# Tuning a nanobody against a SnoaL-like enzyme

The target is a putative SnoaL-like aldol condensation-catalyzing enzyme from Bacteroidota, possibly one domain of it.

Target sequence: MDNKIFITEGFKKIFGTAEFDEAFLRQLFDTSYIQHVDGKTMGLEEFIQHMKLLKERTQSIHVDFRSVITEGEIVFSNHVVEALMKDGSSSVIQVIAEFRINNGKVYYCDELTHLISGDAASRDLGSAH

Starting nanobody: QVQLVETGGGLVQAGGSLRLSCAASGNISSINSMGWYRQAPGKQRELVAAILNDGRTNYADSVQGRFTISRDNAKNAVYLQMNSLTPEDTAVYFCNAVRYLGGNPLYFTEYWGQGTQVTVSS

A model of the two together, with the target as the first chain:
Amino acid sequence: MDNKIFITEGFKKIFGTAEFDEAFLRQLFDTSYIQHVDGKTMGLEEFIQHMKLLKERTQSIHVDFRSVITEGEIVFSNHVVEALMKDGSSSVIQVIAEFRINNGKVYYCDELTHLISGDAASRDLGSAH
Amino acid sequence: QVQLVETGGGLVQAGGSLRLSCAASGNISSINSMGWYRQAPGKQRELVAAILNDGRTNYADSVQGRFTISRDNAKNAVYLQMNSLTPEDTAVYFCNAVRYLGGNPLYFTEYWGQGTQVTVSS
Repeated sequence: MDNKIFITEGFKKIFGTAEFDEAFLRQLFDTSYIQHVDGKTMGLEEFIQHMKLLKERTQSIHVDFRSVITEGEIVFSNHVVEALMKDGSSSVIQVIAEFRINNGKVYYCDELTHLISGDAASRDLGSAH
Repeated sequence: QVQLVETGGGLVQAGGSLRLSCAASGNISSINSMGWYRQAPGKQRELVAAILNDGRTNYADSVQGRFTISRDNAKNAVYLQMNSLTPEDTAVYFCNAVRYLGGNPLYFTEYWGQGTQVTVSS
């Protein structure tokens, strides 16, 4: 399977339903998986728990892949996430991400996120830099 | 850290009312939303009502028109007025507060109360 399609089809399955599917995440992500997001790091178990909590809080998530390129086992994506949360808040987030794939599993992700629009109190403590 | 203290649960007859209170203390600047979740035996935890820091509210369909969430900013407290209760409202009710990192709701810190039991007898 083309690694570009592997990533894009995987994300559609993850976010295309409201239900949390742990077994599918373990099929897609390697046990050694490490994720970096805006200076935070998590392993596979923490990532799975985070996805469970995210699904619990989310009414809907839609992912639009604007650009996806591959070189060998590396996939870069420029994608936009539209999230409607169950508390009524909404956001549009642009994500630049690097994925690394080996033996049909993602073992690494490093992403930078940017809030395009949303209900965020963007003056909060996380932006005190 | 944020601490959430819930009060107001108990036993009530069907058709009756209860008012839940949740007081937040600690490092409470920048809380983006507060609300109530509930979990009945054998069911997944579900959102009941939420109030955003800009005052907007949202309710689960099953409680719309019967429950009202409100906030007292001076006390950093959130209230849930529950009217016309039915046995299906029986659950542990949890106060929840959420802080989004840099305004990005995909990454967050959550705070939870201990839960308060609401039991509606038929």

The site spans a helix (H50, L53, L54, E56, R57), strands (V81, M85, S89, S91, I93) and loops (D87, D119). Numbering is sequential along each chain, not by antibody convention. Everything said here about structure and binding comes from computer predictions rather than measurements.

Each trial mutates the parent sequence, the best design so far, which changes only when a variant improves on it.

## P to T at position 105, L to Q at 106, F to W at 108

In the binder's CDR3, P105 touches target M85, S91 and I93; L106 touches L54, V81 and I93; and F108 lies against the helix. What happens with threonine, glutamine and tryptophan in their places?

The result is a better predicted binder, and all three mutations carry forward. T105 hydrogen-bonds to target S91 through backbone and side chain, W108 keeps the helix contacts, and Q106 loses leucine's packing. The new bonds may outweigh that loss, but no mutation is tested alone.

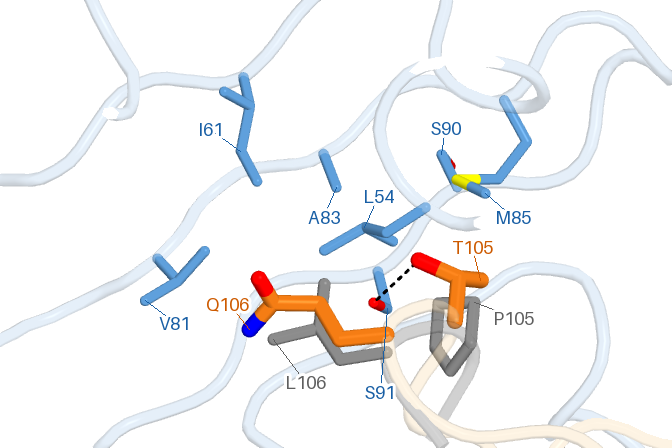
P to T at 105 and L to Q at 106 near target L54, M85 and S91, with old side chains gray, new ones orange and the target blue. Here and below, any dashes link polar atoms that lie close in one sampled model; the text follows the consensus of the predictions, so the two can differ.

## Q to L at position 106

Binder Q106 makes only a backbone hydrogen bond to target H50. What does returning to leucine do?

It gives a better predicted binder, which becomes the parent sequence. L106 keeps that bond and regains target L54, V81 and I93, a hydrophobic patch that probably suits a nonpolar side chain.

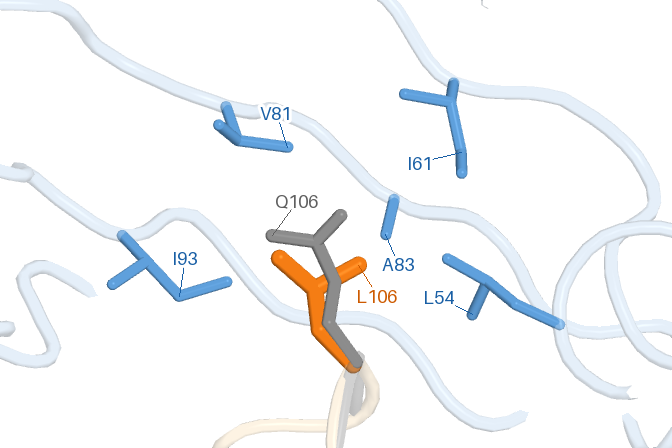
Q to L at 106, with target L54, V81 and I93.

## S to R at position 33

S33 in CDR1 hydrogen-bonds to target D87. How does arginine fare beside this acid?

The variant is a far poorer predicted binder. R33 forms a salt bridge, but binder A50 and L52 lose D87, and binder L47 loses target K86. The long side chain seems to crowd its neighbors off the loop.

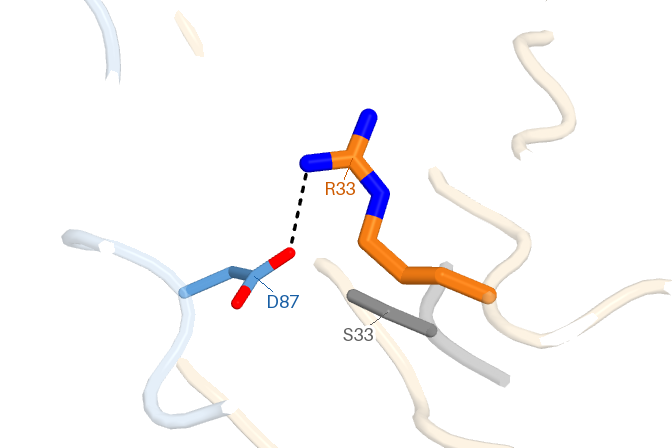
S to R at 33, beside target D87.

## W to Q at position 108

Binder W108 rests on target H50, L53, L54 and R57. Can glutamine take over?

No, this is a much poorer predicted binder. Q108 keeps only R57, suggesting that the helix needs a broad nonpolar face against it.

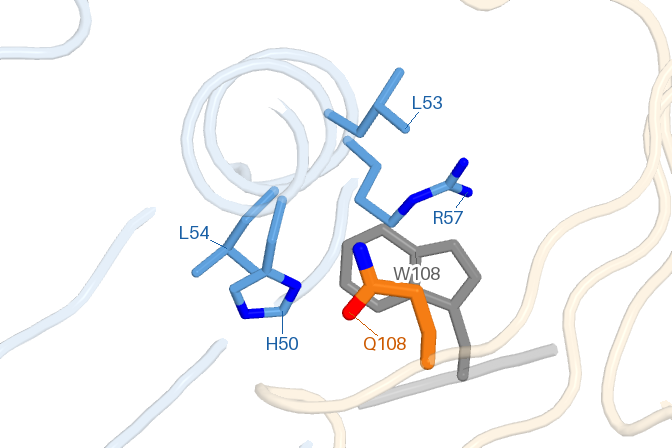
W to Q at 108, with target H50, L53, L54 and R57.

## Y to R at position 100, T to L at 105

In CDR3, Y100 hydrogen-bonds to target D87 and touches M85 and S89, while T105 bonds to S91. What follows from arginine and leucine here?

A far poorer predicted binder results, with no reliable placement on the target. Losing the ring, threonine's hydroxyl or both could be responsible.

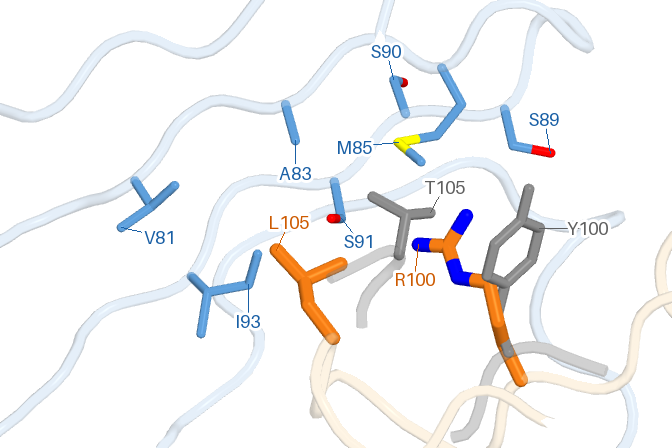
Y to R at 100 and T to L at 105, overlaid on the parent's pose near target M85, S89 and S91.

## S to R at position 30, N to I at 53, Y to F at 100

S30 in CDR1 and N53 in CDR2 have no consistent target partner, whereas Y100 bonds to target D87. Do arginine, isoleucine and phenylalanine make a difference?

They make a much poorer predicted binder whose position is uncertain. Phenylalanine lacks the hydroxyl that probably reaches D87, though the other mutations may contribute.

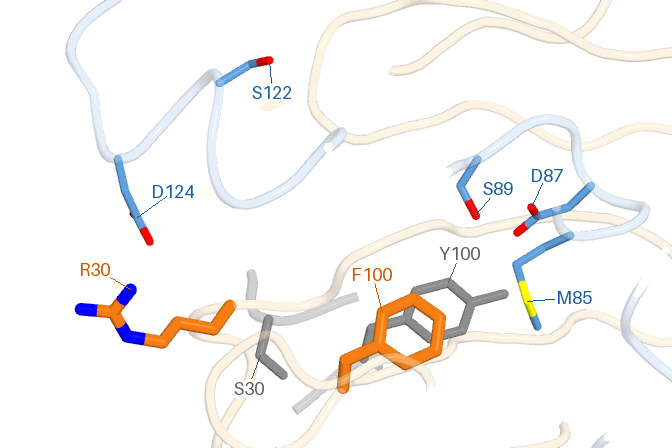
Y to F at 100 and S to R at 30, with target M85, D87 and D124.

## M to L at position 34, L to Q at 106

M34 in CDR1 makes no lasting contact, and binder L106 sits against target L54, V81 and I93. What comes of pairing leucine at 34 with glutamine at 106?

Predicted binding is about the same, so neither mutation is kept. L34 stays out of the interface, and this time Q106 touches L54 and V81. That may soften the loss of leucine, whose advantage appears to depend on context.

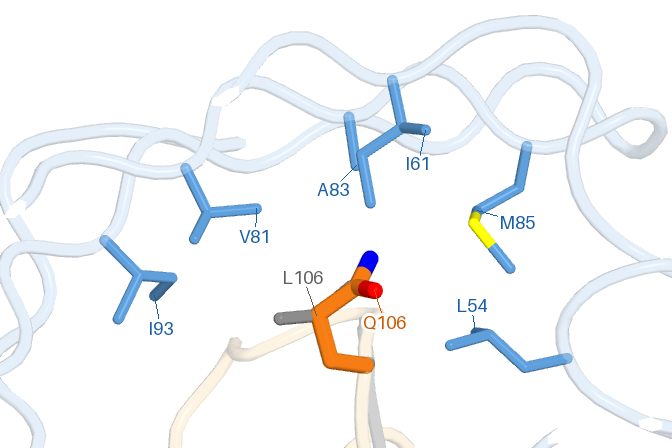
L to Q at 106, with target L54, V81 and I93.

## R to N at position 56, T to K at 105

R56 in CDR2 forms a salt bridge with target D119, and binder T105 lies along the S89 to S91 strand. How do asparagine and lysine compare?

Together they yield a far poorer predicted binder that finds no convincing pose. Asparagine cannot form the salt bridge and lysine may fit the strand badly, so either could be the cause.

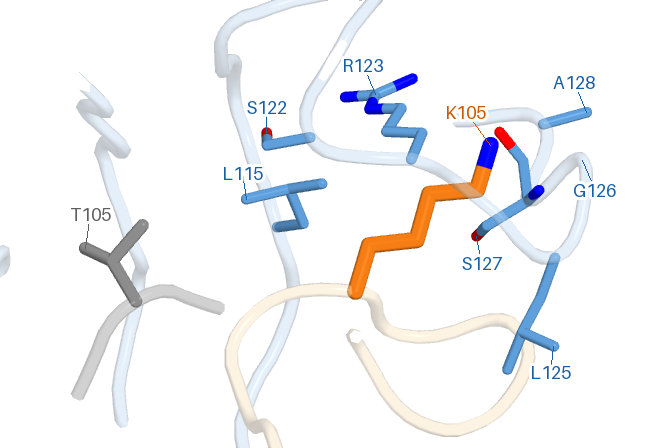
T to K at 105, overlaid on the parent's pose, with target L115, S122 and R123.

## S to M at position 33, A to F at 50

Binder S33 and A50, the latter in CDR2, both meet target D87. What if they become methionine and phenylalanine?

This design is a much poorer predicted binder and cannot be placed with confidence. Bulky nonpolar groups plausibly leave the aspartate short of room and of a polar partner.

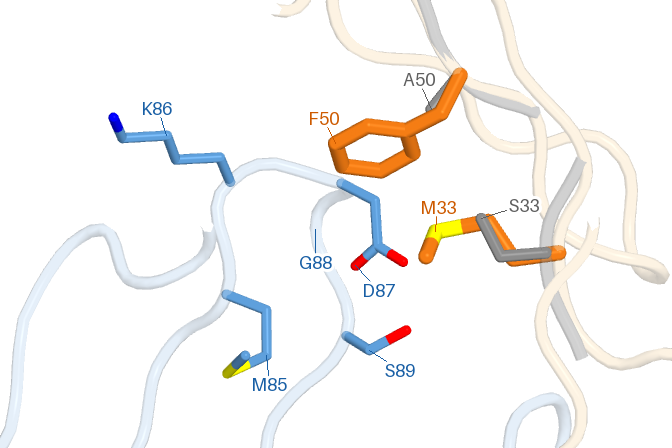
S to M at 33 and A to F at 50, overlaid on the parent's pose near target K86, D87 and G88.

## E to F at position 110

E110 in CDR3 pairs with target R57. How does an aromatic ring serve in place of the charge?

Phenylalanine makes a far poorer predicted binder, with no dependable pose. The lost salt bridge is the likely reason.

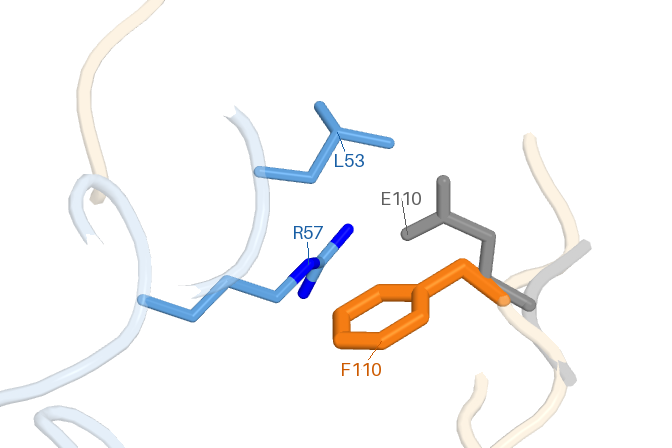
E to F at 110, overlaid on the parent's pose near target L53 and R57.

## T to A at position 105, W to F at 108

Binder T105 bonds to target S91, and W108 covers the helix. What does trimming them to alanine and phenylalanine do?

It leaves a poorer predicted binder. F108 touches the same helix residues, while A105 keeps the backbone bond to S91 but loses the side-chain bond and the packing along S89 to S91. That points to position 105, without clearing the smaller ring.

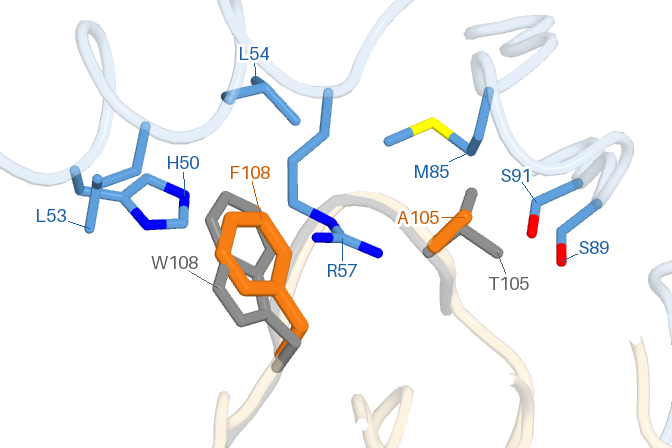
T to A at 105 and W to F at 108, with target H50, L54, M85 and S91.

## L to I at position 101, E to D at 110

L101 in CDR3 has no regular contact in the parent sequence, and E110 pairs with target R57. Do isoleucine and aspartate, both close relatives, change anything?

Yes, the variant is a better predicted binder, and both mutations carry forward. D110 keeps the salt bridge, I101 only grazes target D124, and framework R45 regains a salt bridge with target E56. The shorter acid may seat the helix better, but the contacts do not settle which mutation helps.

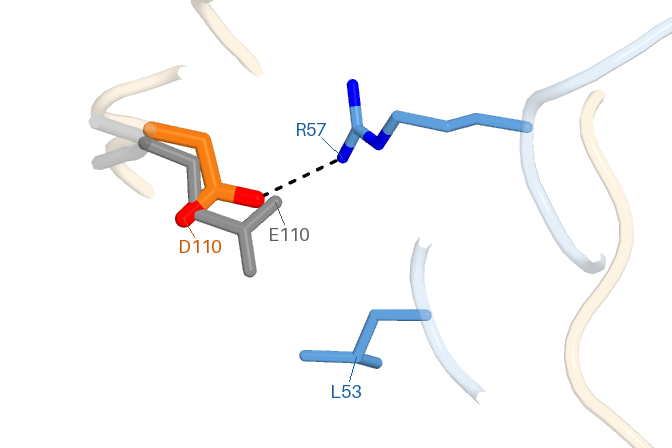
E to D at 110, with target L53 and R57.

## W to Y at position 108

Binder W108 still covers target H50, L53, L54 and R57. Is tyrosine an equivalent aromatic?

It proves a much poorer predicted binder. Y108 hydrogen-bonds to the backbone of L53 and L54 but gives up packing against H50 and L53. Nonpolar coverage apparently matters more here than added hydrogen bonds.

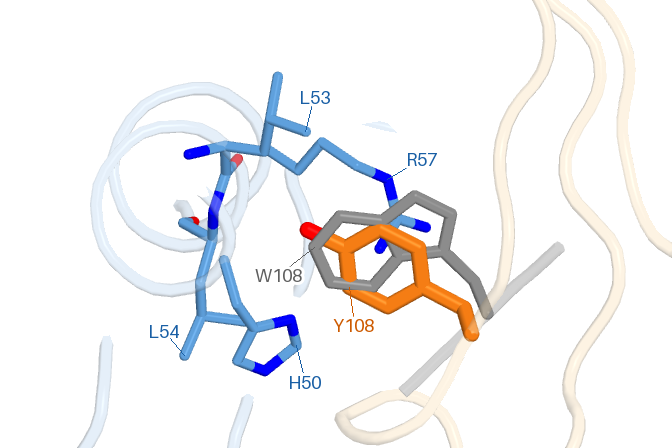
W to Y at 108, with target H50, L53, L54 and R57.

## G to N at position 102, T to I at 105

The backbone of G102 in CDR3 bonds to target D124, and T105 bonds to target S91. What do asparagine and isoleucine bring?

The pair produces a poorer predicted binder. N102 loses D124 and merely brushes target D38. I105 still lies on the strand and gains a backbone bond to target R57, but no longer bonds to S91. Either loss might explain the decline.

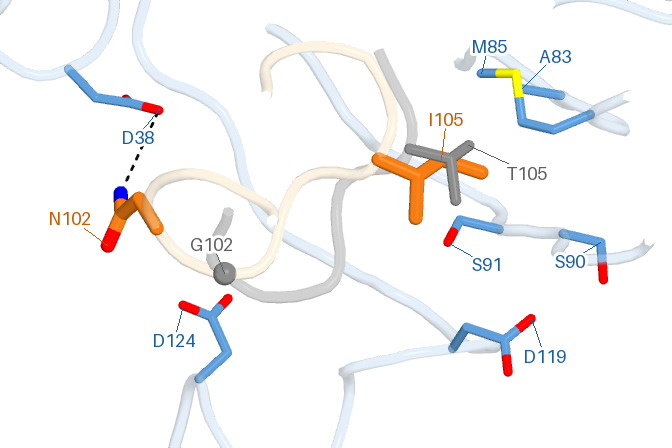
G to N at 102 and T to I at 105, with target D38, M85, S91 and D124.

## G to F at position 102, W to F at 108

With binder G102 bonded to target D124 and W108 on the helix, how does phenylalanine do at both positions?

The outcome is a far poorer predicted binder. F108 retains the helix contacts, but F102 loses D124 and only skims target L115 and A121, while binder S29 loses its bond to target R123. Glycine's small size or flexibility may matter, though its effect is not isolated.

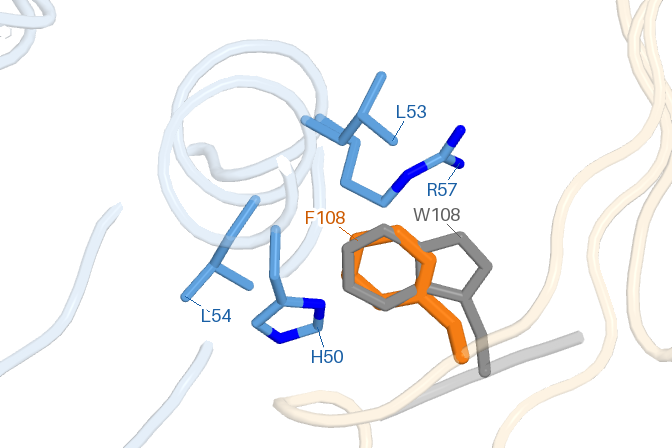
W to F at 108, with target H50, L53, L54 and R57.

## What the target wants

The best design, a far better predicted binder than the start, carries L to I at position 101, P to T at 105, F to W at 108 and E to D at 110.

Final sequence: QVQLVETGGGLVQAGGSLRLSCAASGNISSINSMGWYRQAPGKQRELVAAILNDGRTNYADSVQGRFTISRDNAKNAVYLQMNSLTPEDTAVYFCNAVRYIGGNTLYWTDYWGQGTQVTVSS

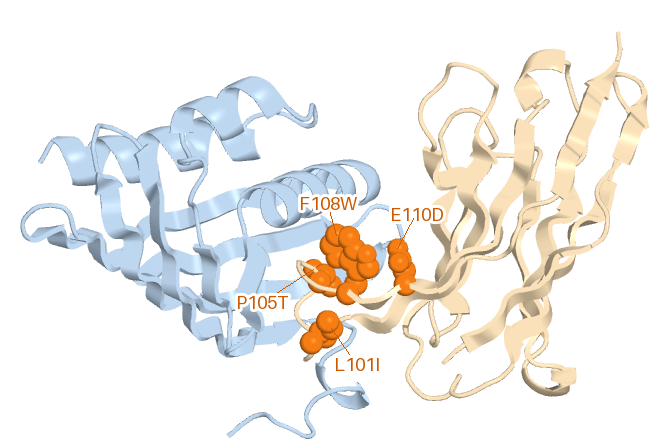
The final complex, with the target pale blue, the binder pale orange and side chains that differ from the start as orange spheres.

The predictions favor an interface led by CDR3. Tryptophan at 108 covers the target helix, and an acid at 110 pairs with R57. Threonine at 105 hydrogen-bonds to S91, while leucine at 106, a less strict preference, meets L54, V81 and I93. Around target D87 they favor small residues at binder positions 33 and 50 and tyrosine at 100. Binder R56 and G102 hold target D119 and D124. The evidence for positions 50, 56, 100, 102 and 105 comes only from combined mutations.

The predictions argue against bulk near D87, glutamine or tyrosine at 108, and a nonpolar ring in place of the acid at 110. A new salt bridge or hydrogen bond can be a poor trade when it costs existing packing.